Interviewer: What chemical problem does this site pose?

Designer: The target, a Spo0A C-terminal domain-containing protein from Eubacteriales, presents a largely helical surface where hydrophobic side chains lie among charged ones. A binder has to cover the greasy parts while leaving the charges with water or a partner. All structures and outcomes here are computed, with no experimental check.

Interviewer: The target sequence is MRKIKFEEMMRAIGQREGISASEVEREIQLAIDLGFNNRDEKVKAEWAKIPFKGERPTPQEVIEYMCKKLR

The starting minibinder is MAYLIFEELMKLVREIKEVLEKDPDKVDDFAESFRRDGLRELKRKLEELGEEGGEDSEEEARRIERIFRIMMRLIIILAREEVEERRAQ

Here is the predicted structure of the unmutated complex.
């Protein structure tokens, strides 16, 4: 269910930006990596709050975190 | 340059959360204003940096701006979904 909503968001953003849903997902991952691997300790500390499995947060995990922050 | 994106995105999250708590019916108006003003401010800051760095800095600035637009759209979509969920309750 969350995956289906995730794909809809990627397509909606891509439609506005003139790129594919896959490209949107890739760009979101790039933004995550810039924050997660940032040299600034304040930036790293904020991104470290995001729960994730594996070695780095994924776009789906970041979206879930942001949903919780907005509730 | 990436630091500039993070600061503006965290500002958006904090401010839109305040709107959600005080007056959720105003989320769309706030989001439109923030998207316009935030993009303008980011472009201004990137132009200042680009004047110092030349063509490679200009290409990087365009890449950073695109990422910022994508992340803003994502956050705004999530805020709209929260408004709809609250209305359904």
């Amino acid at each position: 269910m969350r995956k289906i909503k995730f794909e809809e968001m990627m397509r909606a953003i891509g439609q506005r930006e003139g790129i594919s849903a896959s490209e949107v997902e890739r760009e979101i991952q790039l933004a995550i990596d810039l924050g997660f691997n940032n040299r600034d300790e304040k930036v790293k500390a904020e991104w470290a709050k995001i729960p994730f499995k594996g070695e780095r947060p994924t776009p789906q995990e970041v979206i879930e975190y942001m949903c919780k922050k907005l509730r | 340059m990436a630091y500039l994106i993070f600061e503006e995105l965290m500002k958006l999250v904090r401010e839109i959360k305040e709107v959600l708590e005080k007056d959720p019916d105003k989320v769309d108006d706030f989001a439109e204003s923030f998207r316009r003003d935030g993009l303008r401010e980011l472009k201004r800051k990137l132009e200042e940096l680009g004047e110092e760095g030349g063509e490679d800095s200009e290409e990087e600035a365009r890449r950073i701006e695109r990422i910022f637009r994508i992340m803003m759209r994502l956050i705004i979509i999530l805020a709209r979904e929260e408004v709809e969920e609250r209305r359904a309750q």

How does it sit, and how are variants judged?

Designer: Its first and third helices face the target. Each variant is compared with the reference, the best design so far, and substitutions are always in the binder.

Interviewer: What does Ile77→Ser do in the third helix?

Designer: It is expected to reduce affinity. Isoleucine lies against the target's Met9 and Ile13, whereas serine only grazes Met9. A small polar group probably leaves this hydrophobic patch poorly covered.

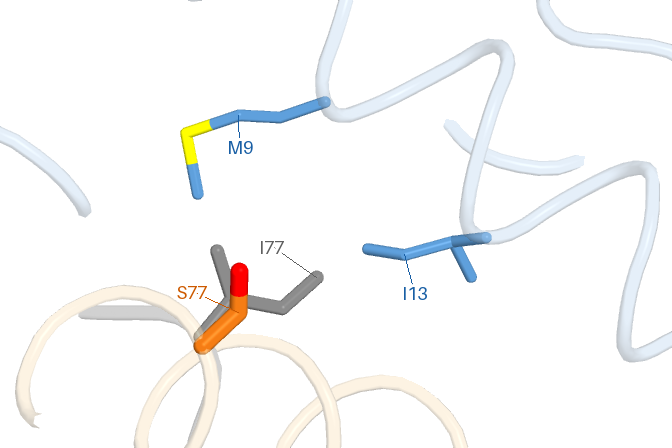
Ile77→Ser beside Met9 and Ile13, with the old side chain gray, the new one orange and target residues blue. Dashes in these pictures mark polar contacts in a single prediction; only those that persist from model to model count as bonds in the text.

Interviewer: And Phe6→Leu with Ile16→Leu, in the first helix?

Designer: That variant ranks lower. Leu6 keeps the target's Glu46 and Trp47 but loses Val43, while position 16 hardly reaches the target either way. The binder's Leu20 also leaves target Leu70. Neither substitution can be blamed separately.

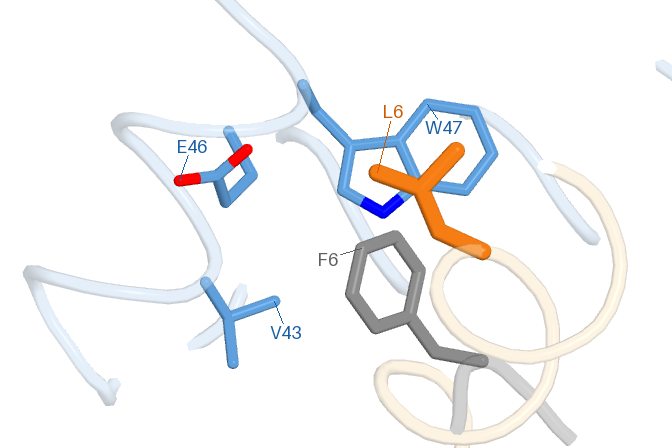
Phe6→Leu with target Val43, Glu46 and Trp47.

Interviewer: How about Leu78→Met?

Designer: The model makes it less likely to bind. Leu78, on the third helix, nestles among the target's Met9, Ile63, Met66 and Cys67, and methionine loses Met66. Both side chains are hydrophobic, so leucine's branched shape may simply fit better.

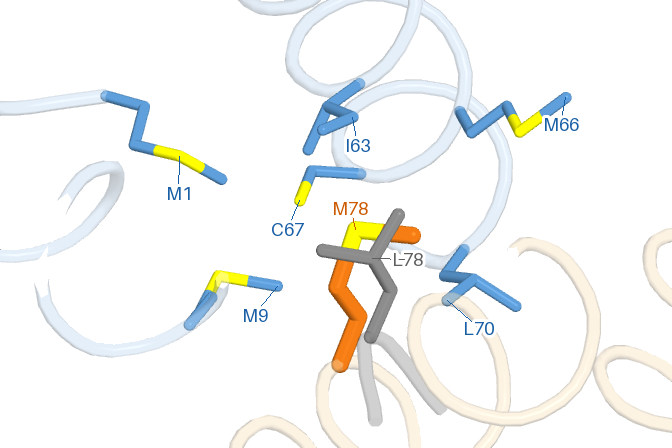
Leu78→Met amid target residues including Met9, Ile63, Met66 and Cys67.

Interviewer: What happens with Lys17→Ala and Ile77→Val together?

Designer: The result is expected to be a weaker binder. Lys17, on the first helix, touches target Leu70 and hydrogen-bonds to the backbone of Arg71, a bond alanine's side chain cannot make. Val77 keeps target Met9 but falls short of Ile13. Either loss could matter.

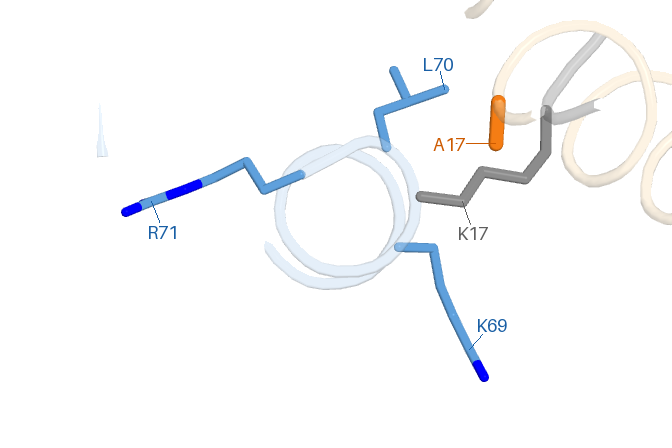
Lys17→Ala near target Lys69, Leu70 and Arg71.

Interviewer: And Ile67→Arg, in the third helix?

Designer: This is expected to enhance affinity, and it becomes the reference. Isoleucine meets only the target's Ala31. Arginine extends along Leu30, Ala31 and Leu34 and forms a salt bridge with Glu27. Its long hydrocarbon stem and charged tip seem well matched to a greasy edge bordered by an acid.

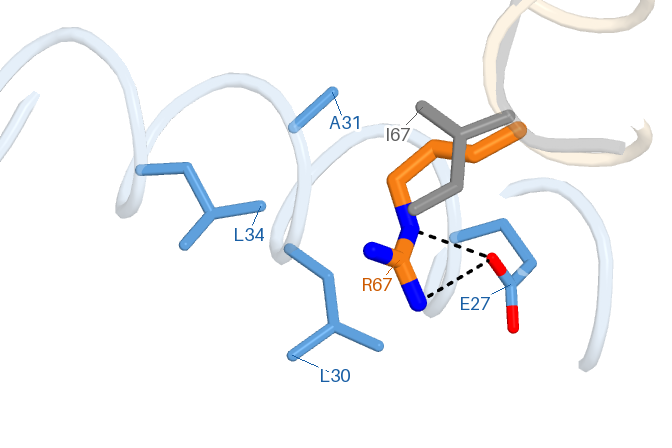
Ile67→Arg with target Glu27, Leu30, Ala31 and Leu34.

Interviewer: What about reversing a charge with Glu82→Lys?

Designer: It is inferior by the score. Near the end of the third helix, lysine keeps glutamate's contacts with target Leu70 and Arg71 and adds a hydrogen bond to the Cys67 backbone. However, the binder's Lys17 loses its hydrogen bonds to the target backbone. A positive charge beside Arg71 may also be unfavorable.

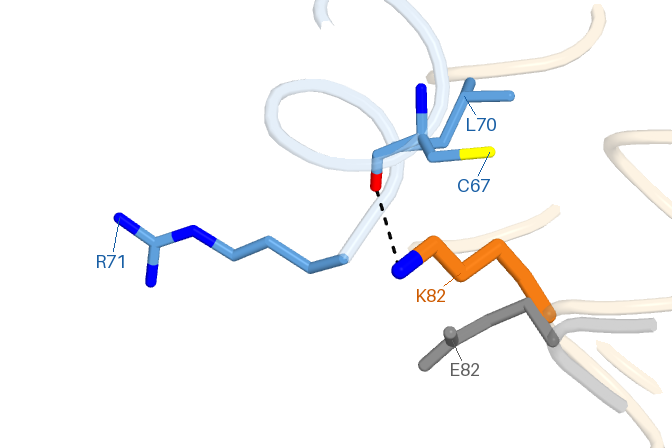
Glu82→Lys beside target Cys67, Leu70 and Arg71.

Interviewer: How does Ile70→Val fare?

Designer: It ranks higher and is carried forward. In the middle of the third helix, valine retains the target's Ile13, Glu27 and Ile28 and gives up Glu17. Meanwhile the binder's Phe6 gains target Leu34 and Gly35, so the smaller side chain may let the helices settle differently.

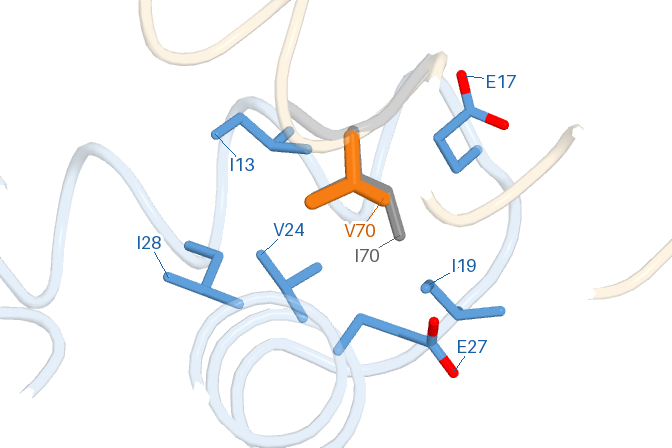
Ile70→Val among target residues including Ile13, Glu17, Glu27 and Ile28.

Interviewer: What comes of Phe6→Met with Arg67→Met?

Designer: The pair is expected to reduce affinity. Met6 touches the same target residues as phenylalanine. Met67 covers target Leu30, Ala31 and Leu34 but cannot make the Glu27 salt bridge. That loss is a plausible cause, though this variant alone cannot establish it.

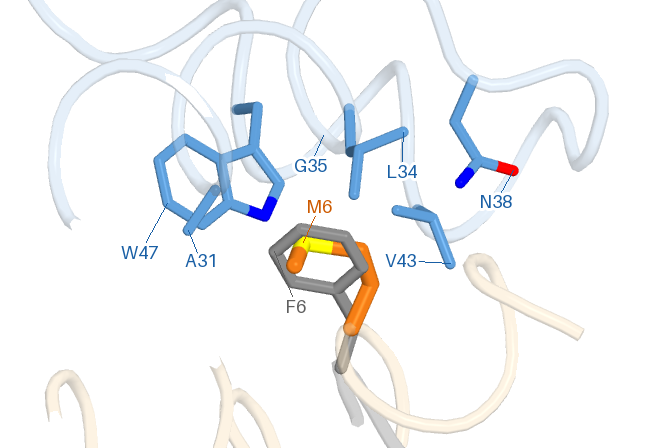
Phe6→Met with target residues including Ala31, Leu34, Val43 and Trp47.

Interviewer: And Arg66→Asn with Glu82→Tyr?

Designer: That design is far less likely to bind, by the model. In the reference, third-helix Arg66 touches target Ile19 and pairs with Glu27, while Glu82 rests against Leu70 and Arg71. The variant cannot be placed reliably on the target, so there are no new contacts to interpret, and either substitution may be responsible.

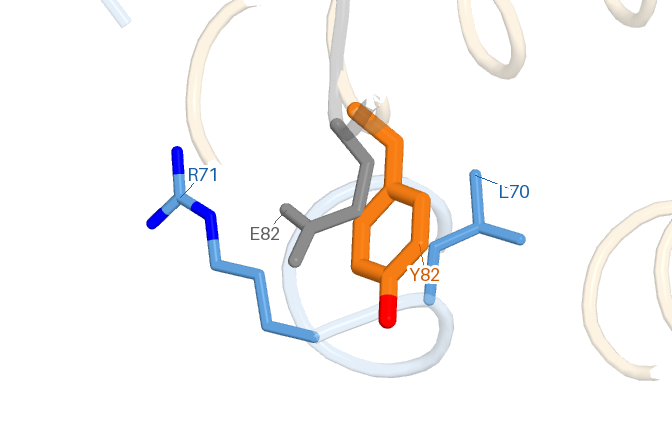
Glu82→Tyr with target Leu70 and Arg71.

Interviewer: What does Phe6→Met do alone?

Designer: It ranks about the same, and the reference stays. Methionine loses target Ala31 but keeps Leu34, Gly35, Val43 and Trp47, so an aromatic ring appears unnecessary. This points to Arg67→Met as the costly half of the earlier pairing.

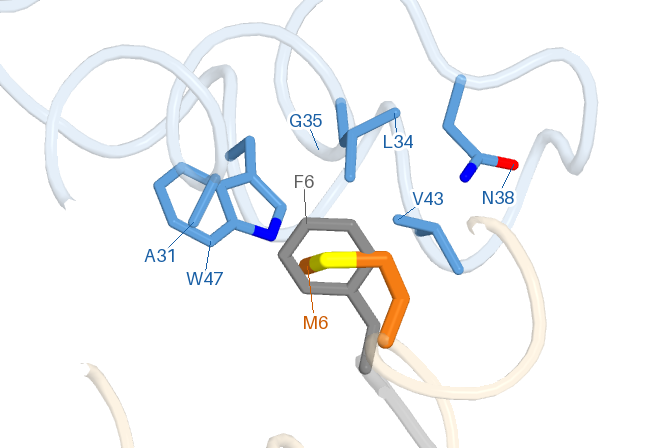
Phe6→Met alone, near target Leu34, Gly35, Val43 and Trp47.

Interviewer: How about Arg69→Ala?

Designer: A weaker binder is expected. Arg69, on the third helix, lies against the target's Glu17 and forms a salt bridge with it. Alanine scarcely reaches that residue and has no charge, which probably explains the decline.

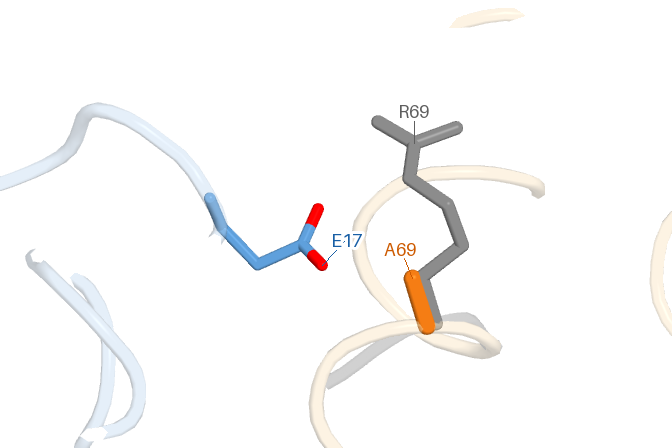
Arg69→Ala opposite target Glu17.

Interviewer: And Met1→Val, at the binder's N-terminus?

Designer: It ranks lower. Neither residue makes lasting contact with the target. The binder's Phe6 trades target Leu34 and Gly35 for Glu46, but the contacts give no direct explanation.

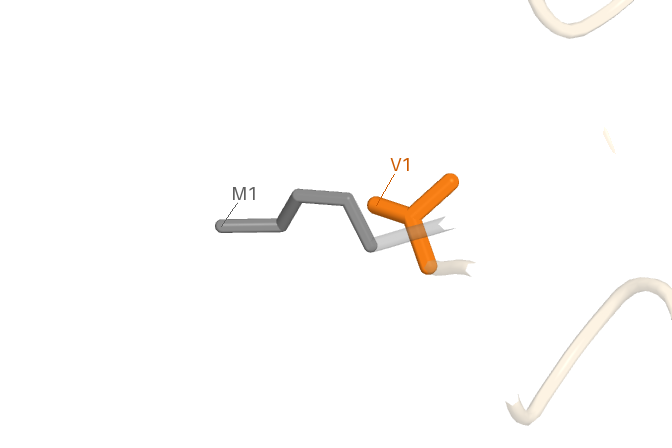
Met1→Val, with no target residue close enough to be drawn.

Interviewer: What does Leu74→Phe give?

Designer: It is expected to reduce affinity sharply. Leu74, on the third helix, sits among the target's Ile13, Ile28 and Ile63. Phenylalanine keeps Ile63 but exchanges the others for Met9 and Val62, and the binder's Ile75 and Leu78 lose target Met66 and Ile63, respectively. The rigid ring probably fits badly and disturbs its neighbors.

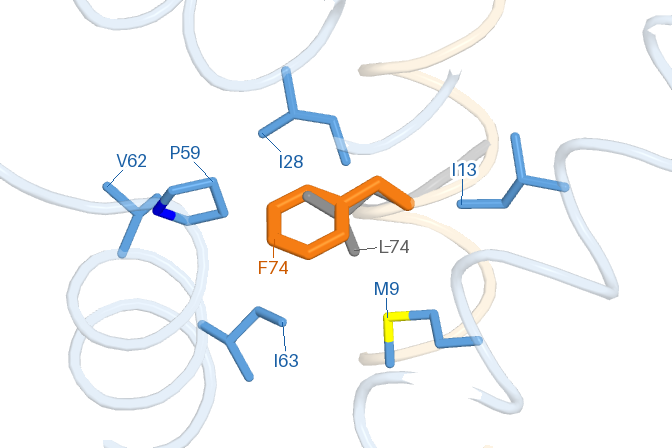
Leu74→Phe among target residues including Met9, Ile13, Ile28, Val62 and Ile63.

Interviewer: And Tyr3→Asp with Met10→Phe, both in the first helix?

Designer: This variant is superior by the score and becomes the reference. Phe10 keeps methionine's contact with target Glu46 and adds Val43, and the binder's Val13 gains target Met66. Tyr3 only brushes target Asn38 and Asp40, and Asp3 only Asn38. Better hydrophobic coverage is a reasonable guess, but neither substitution is isolated.

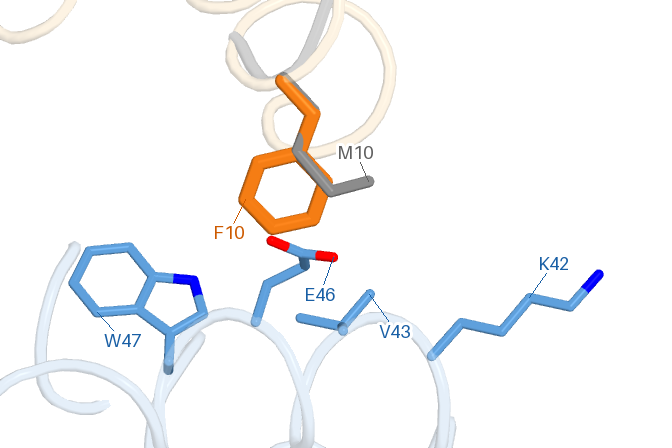
Met10→Phe beside target Lys42, Val43, Glu46 and Trp47.

Interviewer: How does Phe6→Met behave in this background?

Designer: Predicted affinity is essentially unchanged, so Phe6 stays. Methionine keeps target Trp47 but moves from Leu34, Gly35 and Val43 toward Ala31 and Ile32. A flexible hydrophobic chain apparently finds a comparable resting place.

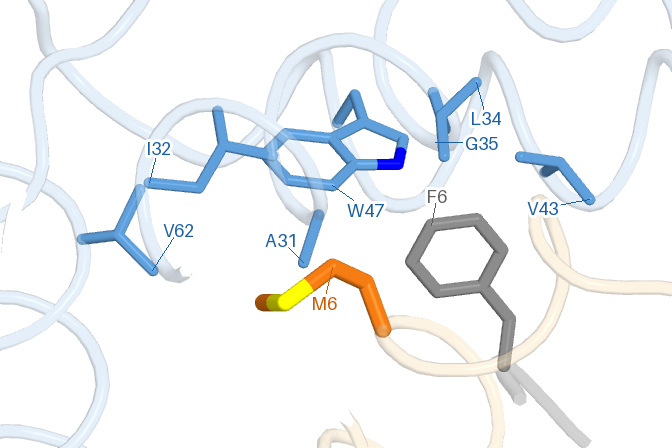
Phe6→Met with target residues including Ala31, Ile32, Leu34, Val43 and Trp47.

Interviewer: What if Phe6→Met comes with Glu48→Tyr?

Designer: The ranking again stays about level, and neither is kept. Met6 meets target Ala31, Ile32 and Trp47 as before. Position 48, on the second helix, has no persistent target contact as glutamate or tyrosine, consistent with its apparent lack of effect.

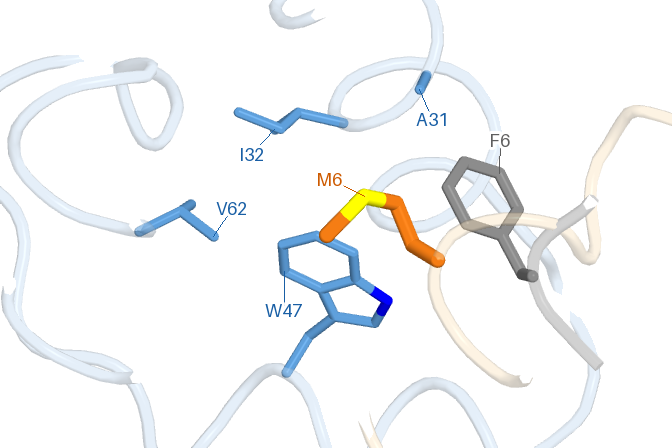
Phe6→Met near target Ala31, Ile32, Trp47 and Val62, with the old binder laid onto the new pose.

Interviewer: What about Leu20→Tyr?

Designer: The design is expected to be a much weaker binder. Leu20, on the first helix, leans against the target's Leu70, while tyrosine finds no stable partner. Further along that helix, Phe6 and Phe10 both lose target Val43, and Asp3 approaches the like-charged target Asp40. The bulkier side chain may shift the whole helix.

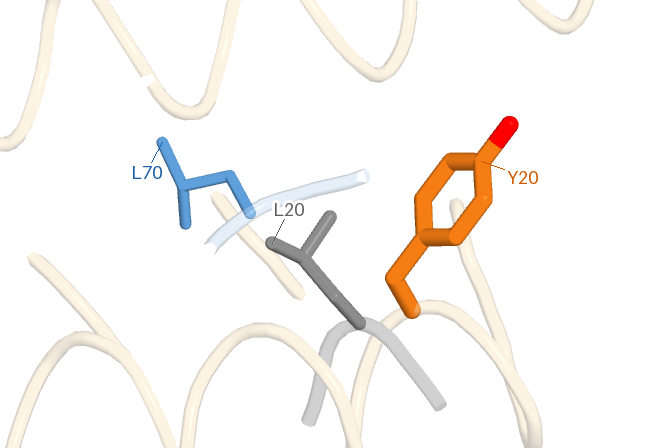
Leu20→Tyr with target Leu70.

Interviewer: And Glu81→Asp?

Designer: By the model, it is about as likely to bind, and Glu81 remains. Both acids, late in the third helix, touch the target's Lys5 and form a salt bridge with it. Lysine's flexibility probably accommodates the shorter partner.

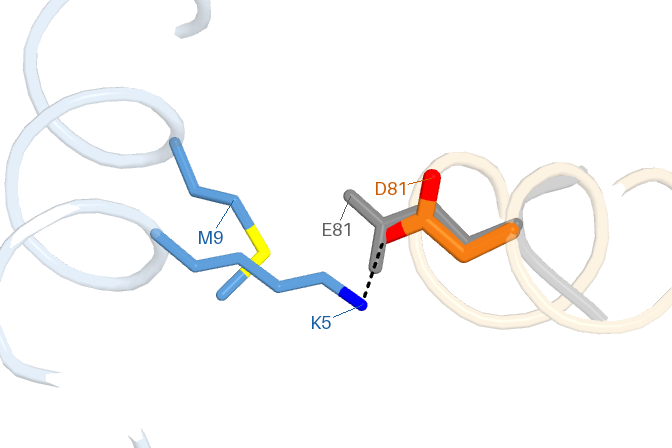
Glu81→Asp near target Lys5 and Met9.

Interviewer: What does Ile5→Val do?

Designer: It is inferior by the score, although this first-helix position keeps no regular target contact with either residue. Asp3 moves near target Asp40, and Lys17 switches its backbone hydrogen bond from target Lys69 to Leu70. The effect may be indirect, and the contacts leave its cause unclear.

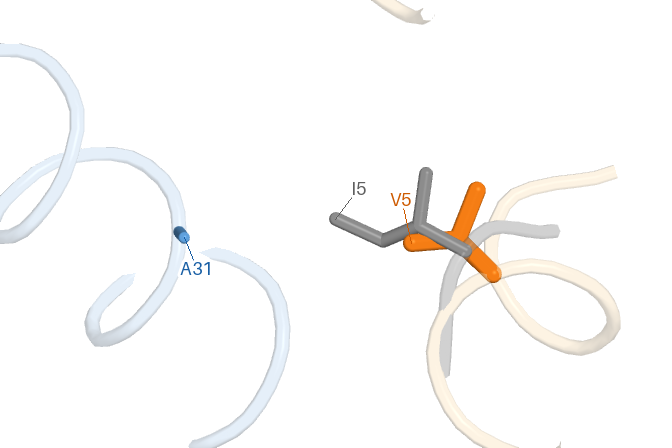
Ile5→Val with target Ala31.

Interviewer: Which design comes out best overall?

Designer: The one carrying Tyr3→Asp, Met10→Phe, Ile67→Arg and Ile70→Val. It ranks far higher than the start, and its predicted interface is confident. Its sequence is MADLIFEELFKLVREIKEVLEKDPDKVDDFAESFRRDGLRELKRKLEELGEEGGEDSEEEARRIERRFRVMMRLIIILAREEVEERRAQ

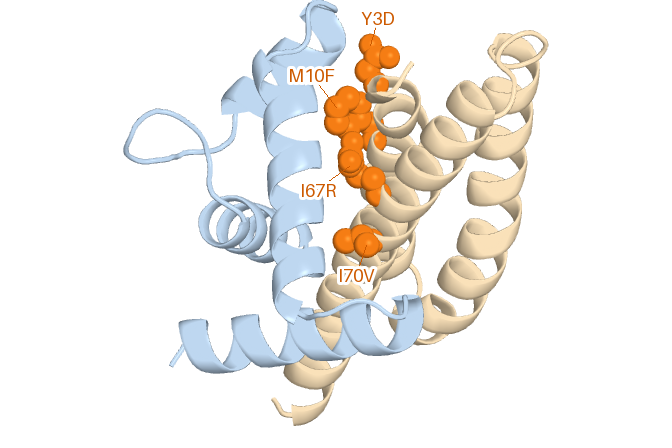
The whole final complex, with the target pale blue, the binder pale orange and side chains that differ from the start as orange spheres.

Interviewer: So what does this target want from a binder?

Designer: The predictions favor a closely fitted aliphatic core on the third helix. Binder Val70, Leu74, Ile77 and Leu78, together with Met71, cover the target's Met9, Ile13, Ile28, Ala31, Ile63 and Met66. Shape seems as important as greasiness: valine is preferred to isoleucine at 70, and leucine to methionine at 78.

Around that core, they favor complementary charges, with binder Arg67 at target Glu27 and Arg69 at Glu17. Either acid serves at 81, opposite target Lys5, and glutamate is preferred to lysine at 82, beside target Arg71.

On the first helix, the model accepts phenylalanine or methionine at 6, against target Trp47, and favors leucine at 20, against target Leu70. Phe10 with Asp3 is favored as a pair. Lys17 and Arg66 look worth keeping, though each is only replaced alongside another substitution.

The predictions argue against aromatic bulk at 74 or 20, a small polar residue at 77, and removing the arginines that pair with the target's glutamates. Even positions 1 and 5, with no lasting target contact, should not be assumed free to change.